# Tuning a Nanobody Against a Peroxiredoxin, Change by Change

The target is a peroxiredoxin from Zhihengliuella; the chain used may be one domain of it.

Target sequence: MKLLVPGTRVPDFELTTTHGERMTSAEMPASYLLVFYPFAFSRVCTAELRELQEHLADMHDRDVEIFGVSVDHKFALRAYAEQEGLEFALLADFWPHGATAQQFGCFDADAGRALRATYLVRKGRIVDAFSSAAGEARPWSRYEQALERAA

Starting nanobody (VHH) sequence: EVQLVESGGGLVQPGGSLRLSCAASGFRGYNVAIAWFRQAPGKEREGVSGILPRLGITYYADSVKGRFTISSDNAKNTVYLQMNSLRPEDTAVYYCARLPALSDDTDWLSSVDYWGKGTLVTVSS

Predicted starting complex, target first:
């Protein structure tokens, strides 16, 4: 895994919302977290996404949006967001398979899935990037550290 | 803290128009939906129209298509229901509601996590 470095301009990417709408890098809000994760419904992924949901109001108070990205199809992600009560968007990197994760240096081609990488983006530039091992949740303290660096 | 405050209800003649507002302070999720429900006396509460404000995706019950328009002003966290060509059968208490997710496959009523207090619309000949 080789993450894009801080200061790098975000790649031109295109993802699909749970309702089938296109969402491109140009359409993203000014400040956001792009949270790559392997698969919907897995235990570690779900625990991480629930933790993001618990902090969503605080993120919005800081004018930061959250977007989750996985290779799951939009219909699977829609069911997942509904089941888990996730109010932030889940974006499908389904086709071309993992194309956005690959652009961000966090696609596992052997397993066909995203790695656990998070990017903080402001005004089209990467402010911070971090990751964890496949079986390890990203610690909330690292999210706080990223947000402090961006302040 | 989610708060839903409806306004704009009232008495109107058949064929008239009303605009309902729902001020939904304190949230802005991309999956979060706002929907209007209505309940006529002696009837079950039913979905009327819904919107995903951050995505701009809208839904309408068949009984109101072409007459009602849902919209949002995201800067004000406000959702509007423009009701035109009103009929006596549109008489009901109208409720603004928040749903954590919305699709055409969703059971809207069971999915509501916050309700407004309601605003009365009376269409009287």
């Amino acid at each position: 895994m080789k993450l894009l470095v801080p200061g790098t301009r975000v790649p031109d990417f295109e993802l699909t919302t749970t309702h089938g709408e296109r969402m491109t890098s140009a359409e993203m809000p000014a400040s956001y977290l792009l949270v790559f994760y392997p698969f919907a419904f897995s235990r570690v992924c779900t625990a991480e996404l629930r933790e993001l949901q618990e902090h969503l109001a605080d993120m919005h108070d800081r004018d930061v949006e959250i977007f989750g990205v996985s290779v799951d199809h939009k219909f699977a992600l829609r069911a997942y967001a509904e089941q888990e009560g996730l109010e932030f968007a889940l974006l499908a990197d389904f086709w071309p398979h993992g194309a956005t994760a690959q652009q961000f240096g966090c696609f596992d081609a052997d397993a066909g899935r995203a790695l656990r990488a998070t990017y903080l983006v402001r005004k089209g530039r990467i402010v911070d990037a971090f990751s964890s091992a496949a079986g390890e949740a990203r610690p909330w303290s690292r999210y706080e550290q990223a947000l402090e660096r961006a302040a | 803290e989610v708060q839903l405050v409806e306004s704009g209800g009232g008495l109107v003649q058949p064929g008239g128009s009303l605009r309902l507002s729902c001020a939904a302070s304190g949230f802005r999720g991309y999956n979060v939906a706002i929907a209007w429900f209505r309940q006529a006396p002696g009837k079950e509460r039913e979905g009327v129209s819904g919107i995903l404000p951050r995505l701009g995706i809208t839904y309408y019950a068949d009984s109101v298509k072409g007459r009602f328009t849902i919209s949002s002003d995201n800067a004000k966290n406000t959702v509007y229901l423009q009701m035109n060509s009103l009929r006596p059968e549109d008489t009901a208490v109208y409720y603004c509601a928040r749903l954590p997710a919305l699709s055409d496959d969703t059971d809207w009523l069971s999915s509501v996590d916050y309700w407004g207090k309601g605003t009365l619309v009376t269409v009287s000949s």

Structures and outcomes alike were computed, not measured: they rest on a model's own judgement of the interface.

## 1. R28Y/G29Y

Carrying R28Y/G29Y, the complex with the target was predicted to be less stable than the incumbent, the best design so far, so the starting nanobody stayed in place. Both residues sit in CDR1. R28 lay against the target's H60, bonded to its backbone, and formed salt bridges with D63 and E65; G29 made only slight contact. The model could not place either tyrosine reliably. A likely factor is charge: tyrosine cannot replace arginine's salt bridges.

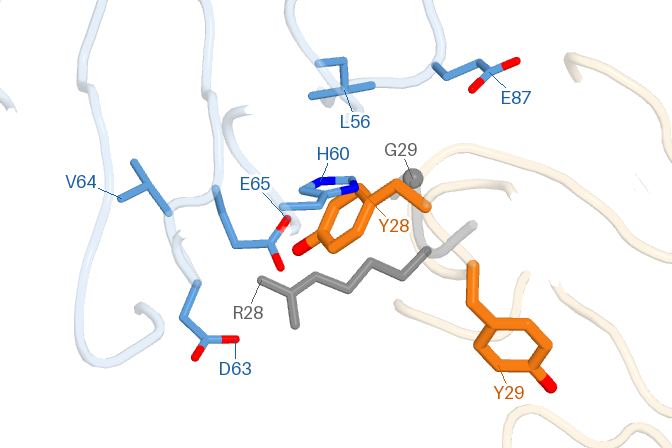
R28Y/G29Y beside target residues H60, D63 and E65, with old side chains in gray, new ones in orange and the target in blue. Each close-up shows one of several predicted models, with close polar atoms joined by dashes; the text counts only contacts that most of the models share.

## 2. Y30W/N31T/P100Y/S103A

The binding outlook for Y30W/N31T/P100Y/S103A was predicted as likely negative, and the incumbent stayed. In CDR1, Y30 nestled against the target's M23, E65, F67 and A89, while the side chain of N31 hydrogen-bonded to the backbone of L86 and F88. In CDR3, S103 rested on R78 and P100 had no steady contact. None of the new residues was placed with confidence. Threonine lacks asparagine's amide, which may have cost the N31 bonds, but four changes arrived together.

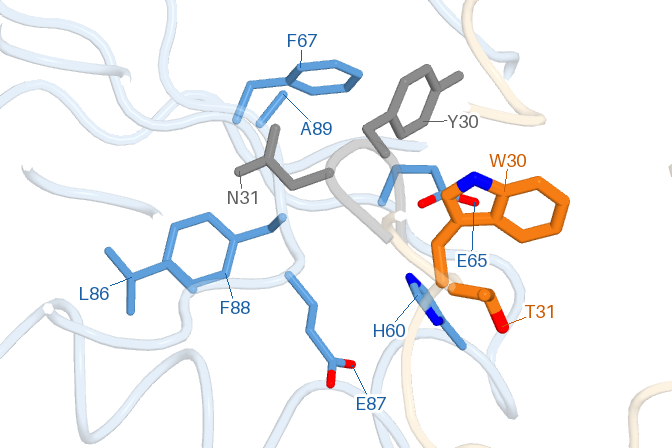
Y30W and N31T, laid onto the earlier design's pose, near target residues F67, L86, E87 and F88.

## 3. N31T/L52P/D105S/T106H

With N31T/L52P/D105S/T106H, the hold of the binder on the target was predicted to loosen, and the change was dropped. Besides the N31 bonds, the incumbent had L52 in CDR2 resting on the target's H19, and D105 in CDR3 in a salt bridge with R78. T106 only grazed E82. The new contacts could not be read with confidence. Serine has no charge to offer R78, one plausible loss among several.

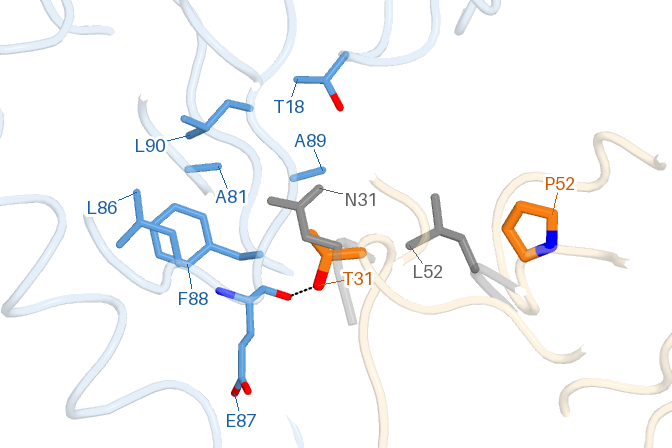
N31T and L52P near target residues T18, L86, E87 and F88.

## 4. N31K/S103N

Carrying N31K/S103N, the complex with the target was predicted to be less stable than the incumbent, which was kept. N31 had been bonded to the target's backbone at L86, E87 and F88 through its side chain and its own backbone; S103 had rested on R78. Neither replacement had a trustworthy position. Lysine is longer and, like threonine, lacks the amide, so it may be unable to repeat asparagine's bonds. The part played by S103N is unknown.

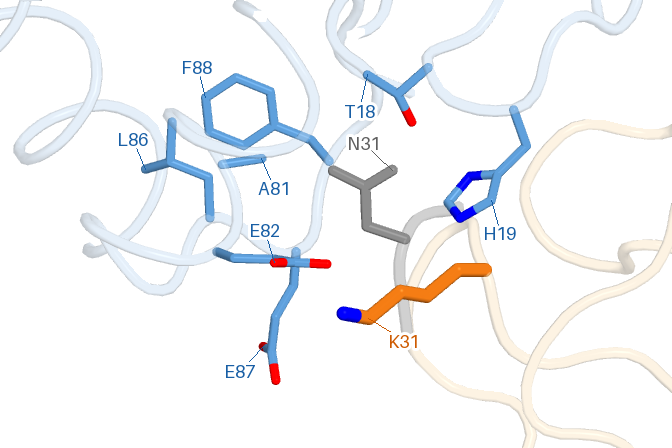
N31K near target residues H19, L86, E87 and F88.

## 5. R28M/Y30F/L52S/R54K

The binding outlook for R28M/Y30F/L52S/R54K was predicted as likely negative, so the incumbent held. The first two changes fell in CDR1 and the others in CDR2, where L52 touched the target's H19 and R54 formed a salt bridge with E65. Lysine at 54 keeps the positive charge, but methionine at 28 does not, which may have weakened the pairing with D63 and E65. The variant's own contacts were too uncertain to confirm this.

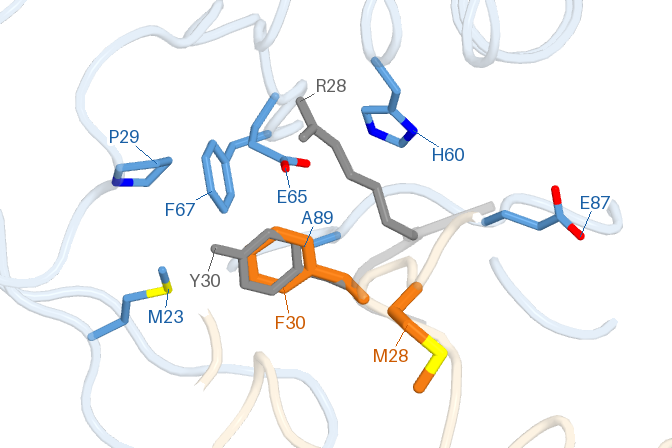
R28M and Y30F near target residues M23, H60, E65 and F67.

## 6. Y30F/Y59F/A101I

With Y30F/Y59F/A101I, the hold of the binder on the target was predicted to loosen, and the incumbent remained. Phenylalanine keeps the aromatic ring that Y30 set against the target's M23, E65, F67 and A89, and loses only the hydroxyl. Y59, in CDR2, had touched H19 lightly, and A101, in CDR3, had sat against E82. No reliable placement emerged for the new side chains, and the known contacts do not explain the result.

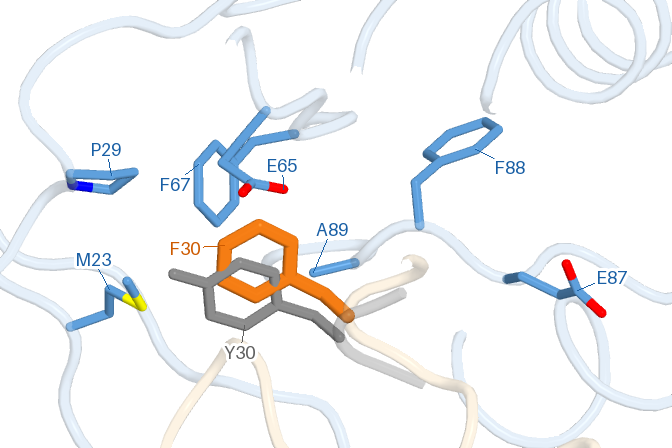
Y30F near target residues M23, E65, F67 and A89.

## 7. R28M/N31D/L52I/L102H

Carrying R28M/N31D/L52I/L102H, the complex with the target was predicted to be less stable than the incumbent, which stayed. L102, in CDR3, had contributed a hydrogen bond from its backbone to the target's H19; the other three positions held the contacts already described. The model gave no dependable view of the replacements. One possible reason is charge: the variant lost a positive charge near D63 and E65 and gained a negative one near E87.

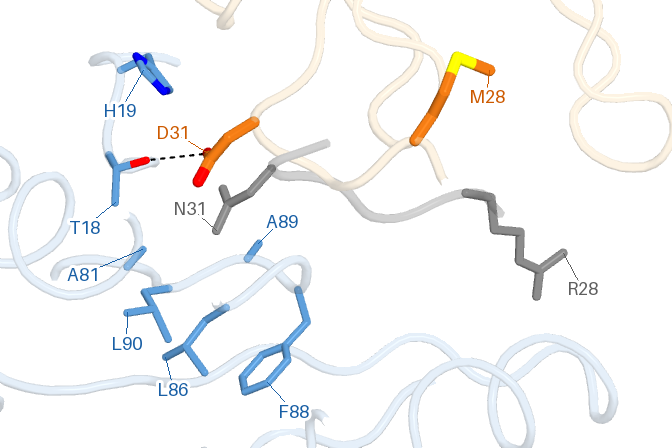
R28M and N31D near target residues H19, L86 and F88.

## 8. A33V/L102N

The binding outlook for A33V/L102N was predicted as likely negative, and neither change was kept. A33, in CDR1, had no steady contact with the target. L102 reached H19 through its backbone, a bond that does not directly depend on the side chain. The positions of V33 and N102 were uncertain, so the contacts leave this result unexplained.

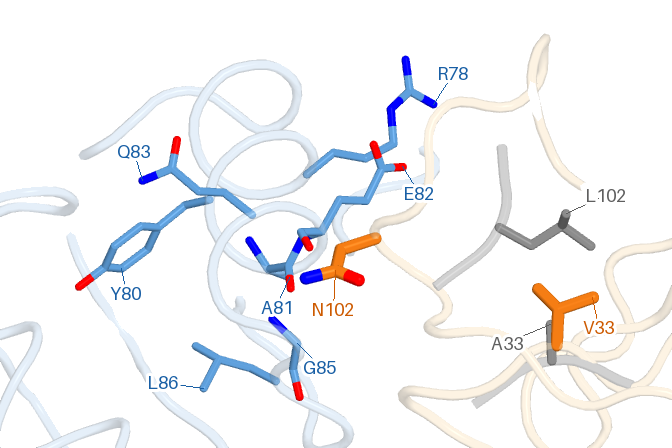
A33V and L102N, laid onto the earlier design's pose, near target residues R78, E82 and L86.

## 9. P100L/A101S/S111H

With P100L/A101S/S111H, the hold of the binder on the target was predicted to tighten greatly, and this variant became the incumbent. All three changes lie in CDR3. P100 and S111 had lacked steady contacts; now L100 lay against the target's G85 and E87, while H111 hydrogen-bonded to E82 and rested on it. S101 moved from E82 to R78. Y30 gained P29 but lost A89, N31 swapped its bond to F88 for packing there, and L102 lost its bond to H19. The new L100 and H111 contacts probably helped, but the trial cannot divide the credit.

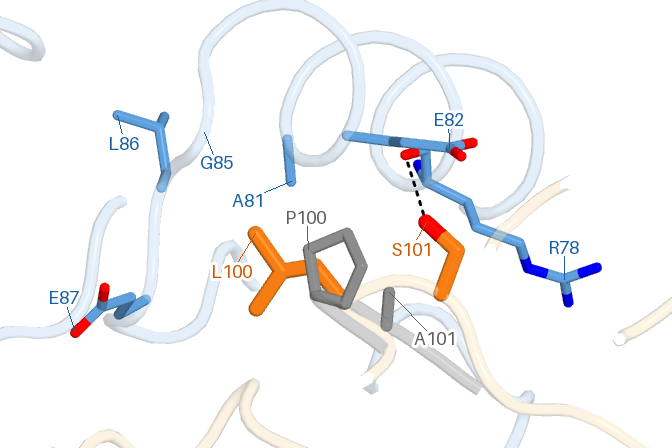
P100L and A101S, with the old binder laid onto the new pose, near target residues R78, E82, G85 and E87.

## 10. R28T/Y59F

Carrying R28T/Y59F, the complex with the target was predicted to be far less stable than the incumbent, so the variant was set aside. This time the new contacts were readable. T28 only brushed the target's H60, and the salt bridges with D63 and E65 were gone. F59 lost even the light touch Y59 had made on H19. Nearby, Y30 came away from P29 and N31 from F88. Threonine's lack of charge probably contributed, although Y59F was present too.

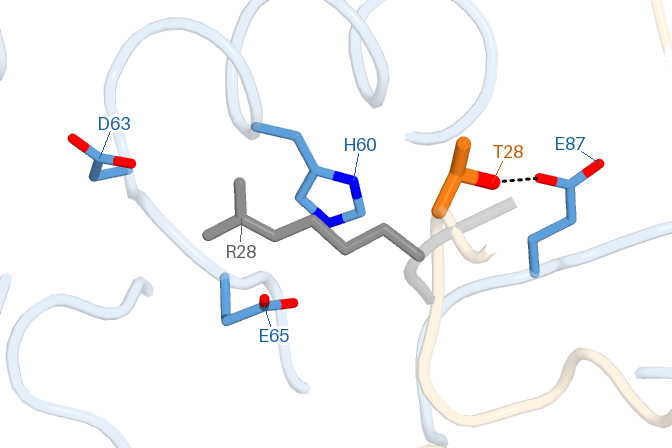
R28T near target residues H60, D63, E65 and E87.

## 11. Y30G/V32P/S103M/D105E

The binding outlook for Y30G/V32P/S103M/D105E was predicted as strongly negative, and the incumbent stayed. Y30 had filled a site lined by the target's M23, P29, E65 and F67, and V32, also in CDR1, had touched E87. In CDR3, S103 bonded to R78 and D105 formed a salt bridge with it. Glycine has no side chain to occupy the Y30 site, a likely cost, whereas D105E preserves the negative charge. The variant's contacts could not be resolved.

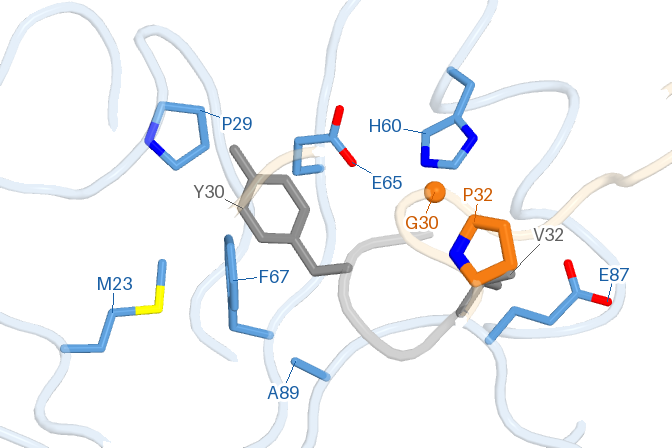
Y30G and V32P, laid onto the earlier design's pose, near target residues M23, P29, F67 and E87.

## 12. R54N/T106Q

With R54N/T106Q, the hold of the binder on the target was predicted to loosen markedly, and the incumbent was retained. R54, in CDR2, had a salt bridge with the target's E65, which neutral asparagine cannot form. T106, in CDR3, had touched R78 only lightly. Whether the lost charge pair accounts for so large a drop is left open, since neither new residue was placed reliably.

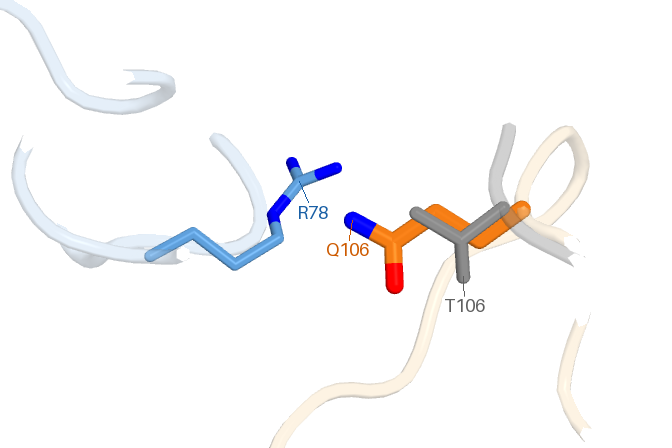
T106Q, laid onto the earlier design's pose, near target residue R78.

## 13. L55Y/R98T/S101Y

Carrying L55Y/R98T/S101Y, the complex with the target was predicted to be far less stable than the incumbent, which remained. L55, in CDR2, had rested on the target's M23. In CDR3, R98 had both lain against E87 and paired with its charge, and S101 had sat on R78. No clear placement was available for the replacements. Threonine is shorter and uncharged, so losing the R98 salt bridge is a reasonable suspect, but not an isolated one.

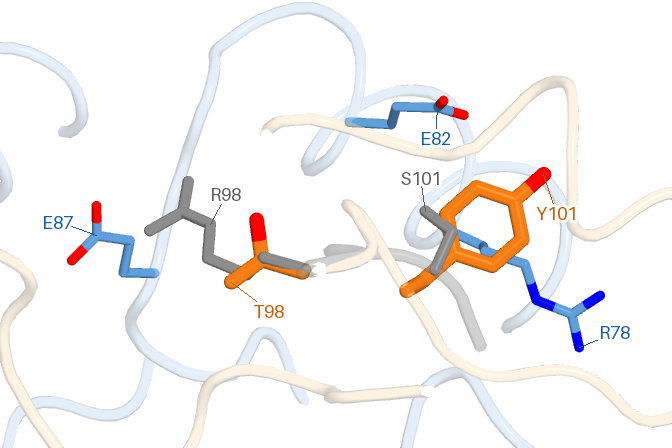
R98T and S101Y, laid onto the earlier design's pose, near target residues R78, E82 and E87.

## 14. L52R/L109E

The binding outlook for L52R/L109E was predicted as likely positive, and the variant became the incumbent. In CDR2, L52 had only rested on the target's H19. R52 kept that contact, added a hydrogen bond to H19 and formed a salt bridge with E21. L109, in CDR3, had no steady contact before or after the change. L102 regained its backbone bond to H19, but I57 left H19, and S103 and D105 lost their polar contacts with R78. The new charge pair with E21 is the likeliest gain.

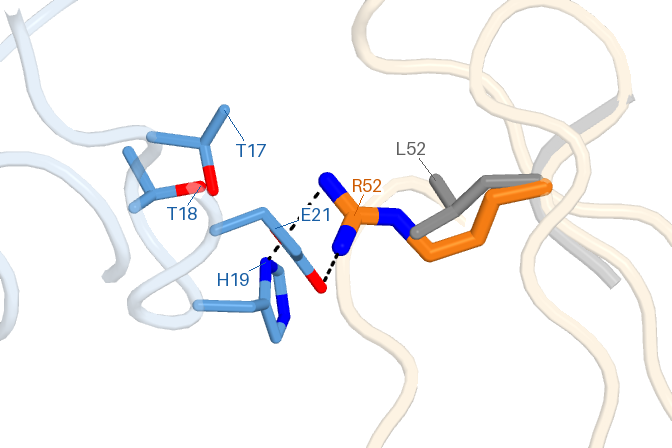
L52R near target residues T17, T18, H19 and E21.

## 15. R28I/R52A

With R28I/R52A, the hold of the binder on the target was predicted to loosen greatly, and the incumbent stayed. I28 made no steady contact with the target, and A52 kept only its place against H19. N31 gained hydrogen bonds to T18 and H19, and L55 moved onto T17, but these did not rescue the prediction. Two positive charges that had faced acidic residues were gone, which probably mattered, though their shares cannot be separated.

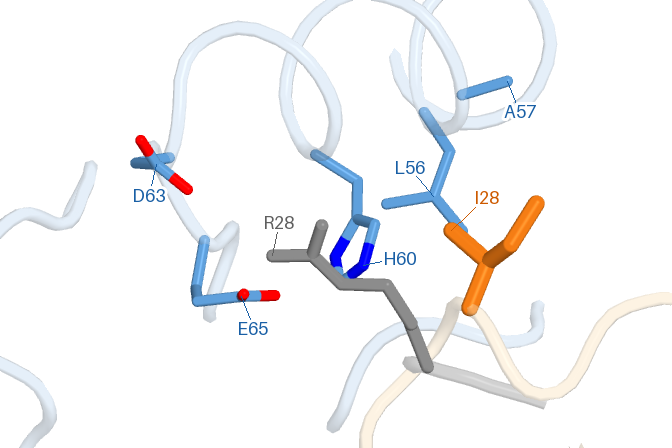
R28I near target residues H60, D63 and E65.

## 16. R28I/R52L/H111S

Carrying R28I/R52L/H111S, the complex with the target was predicted to be far less stable than the incumbent, and the variant was not kept. I28 again had no steady contact, and L52 touched the target's H19 without the bond or the E21 salt bridge. S111 kept a hydrogen bond to E82 but not the packing. F27 newly reached L56 and H60, and S103 bonded to R78, while Y30 lost M23. The missing arginine charges are again a plausible cause.

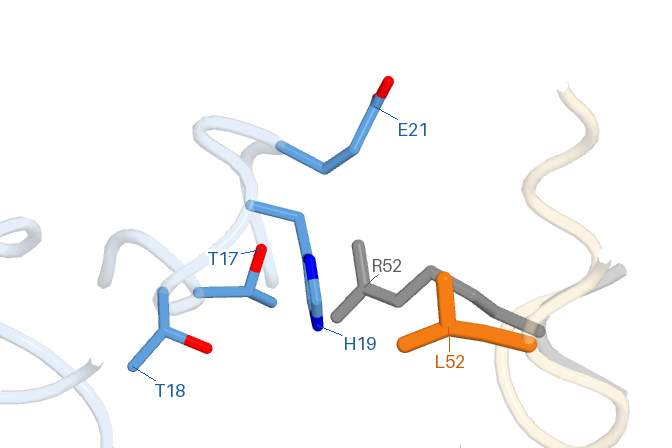
R52L near target residues T17, T18, H19 and E21.

## 17. L55Y/R98M/D105L

The binding outlook for L55Y/R98M/D105L was predicted as strongly negative, so the incumbent held. L55 was by now touching the target's T17, E21 and M23 only lightly, and D105 scarcely met R78. R98 still lay against E87 in a salt bridge. Methionine has length but no charge, so it could not keep that pairing, a probable contributor. The new residues had no dependable positions.

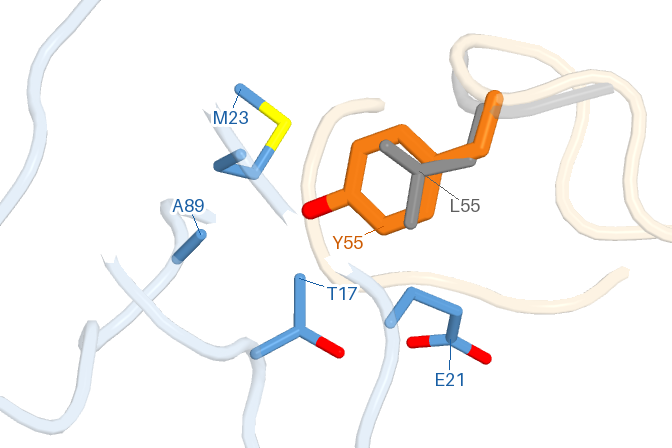
L55Y, laid onto the earlier design's pose, near target residues T17, E21 and M23.

## 18. R54Y/I57V/L102I/S103Q

With R54Y/I57V/L102I/S103Q, the hold of the binder on the target was predicted to tighten, and the variant became the incumbent. Y54 gave up the salt bridge with the target's E65 and only skimmed it, so that pairing appears dispensable here. V57 stayed against E21, I102 kept its backbone bond to H19, and Q103 still made light contact with H19 and R78. S101 now reached E82 as well. These modest shifts do not clearly explain the gain.

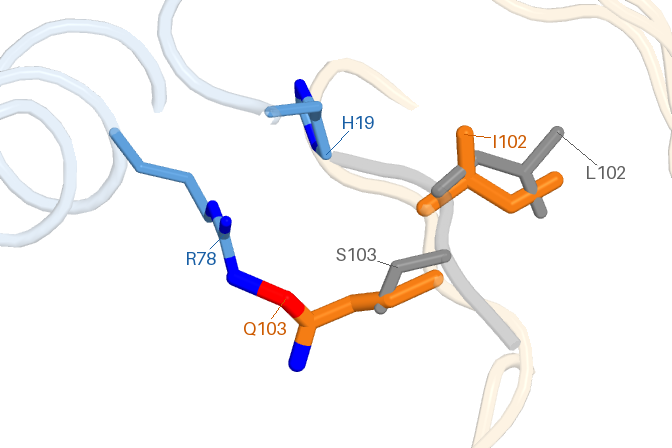
L102I and S103Q near target residues H19 and R78.

This last variant finished as the overall best, and was predicted to be far better than the starting nanobody.

Final nanobody sequence: EVQLVESGGGLVQPGGSLRLSCAASGFRGYNVAIAWFRQAPGKEREGVSGIRPYLGVTYYADSVKGRFTISSDNAKNTVYLQMNSLRPEDTAVYYCARLLSIQDDTDWESHVDYWGKGTLVTVSS

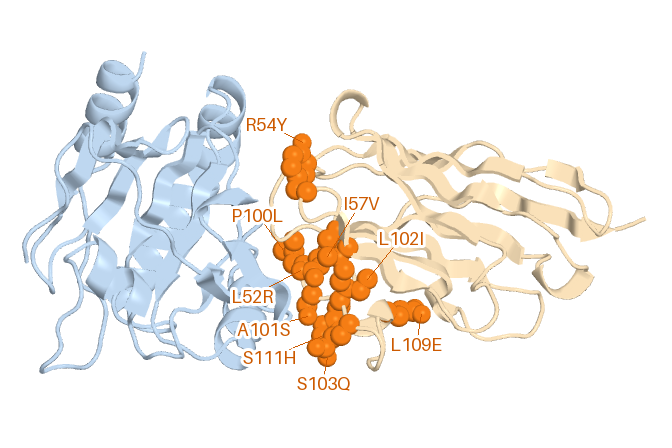
The whole final complex, with the target in pale blue, the binder in pale orange and the side chains changed from the start as orange spheres.

## What this target wants from a binder

The predictions favor a positively charged CDR1 residue at 28, facing the target's H60, D63 and E65. Tyrosine, methionine, threonine and isoleucine there all appeared in weaker variants, though always with other changes. At 30 they favor tyrosine, set among M23, P29, E65 and F67. Glycine leaves that site empty; the poor showing of variants with tryptophan or phenylalanine is harder to explain. At 31 they favor asparagine, whose amide side chain suits the exposed backbone near L86. Threonine, lysine and aspartate all came with losses.

In CDR2, arginine at 52 is favored for H19 and E21. Alanine and leucine lost the charge pair, but both were tried alongside R28I. Position 54 is more forgiving: arginine was replaced by tyrosine in an improved variant, although asparagine appeared in a much weaker one. A small hydrophobic residue at 57 can sit against E21. Tyrosine at 55 is best avoided on present evidence, with the caution that it always accompanied a change at R98.

In CDR3, the predictions favor arginine at 98 to pair with E87. Leucine at 100, serine at 101 and histidine at 111 form a promising set around R78, E82, G85 and E87, but they arrived together and their separate worth is unknown. At 102, a hydrophobic residue accompanied the backbone bond to H19, while histidine and asparagine appeared in weaker variants. The salt bridge from D105 to R78 seems optional, since an improved variant lost it.

Overall, the modelled surface is rich in acidic residues, so the predictions favor well-placed arginines, a tyrosine in the CDR1 site and an asparagine beside the exposed backbone. They advise against removing the positive charges at 28, 52 and 98, or adding a negative one beside E87. Only experiment can show whether any of these designs binds.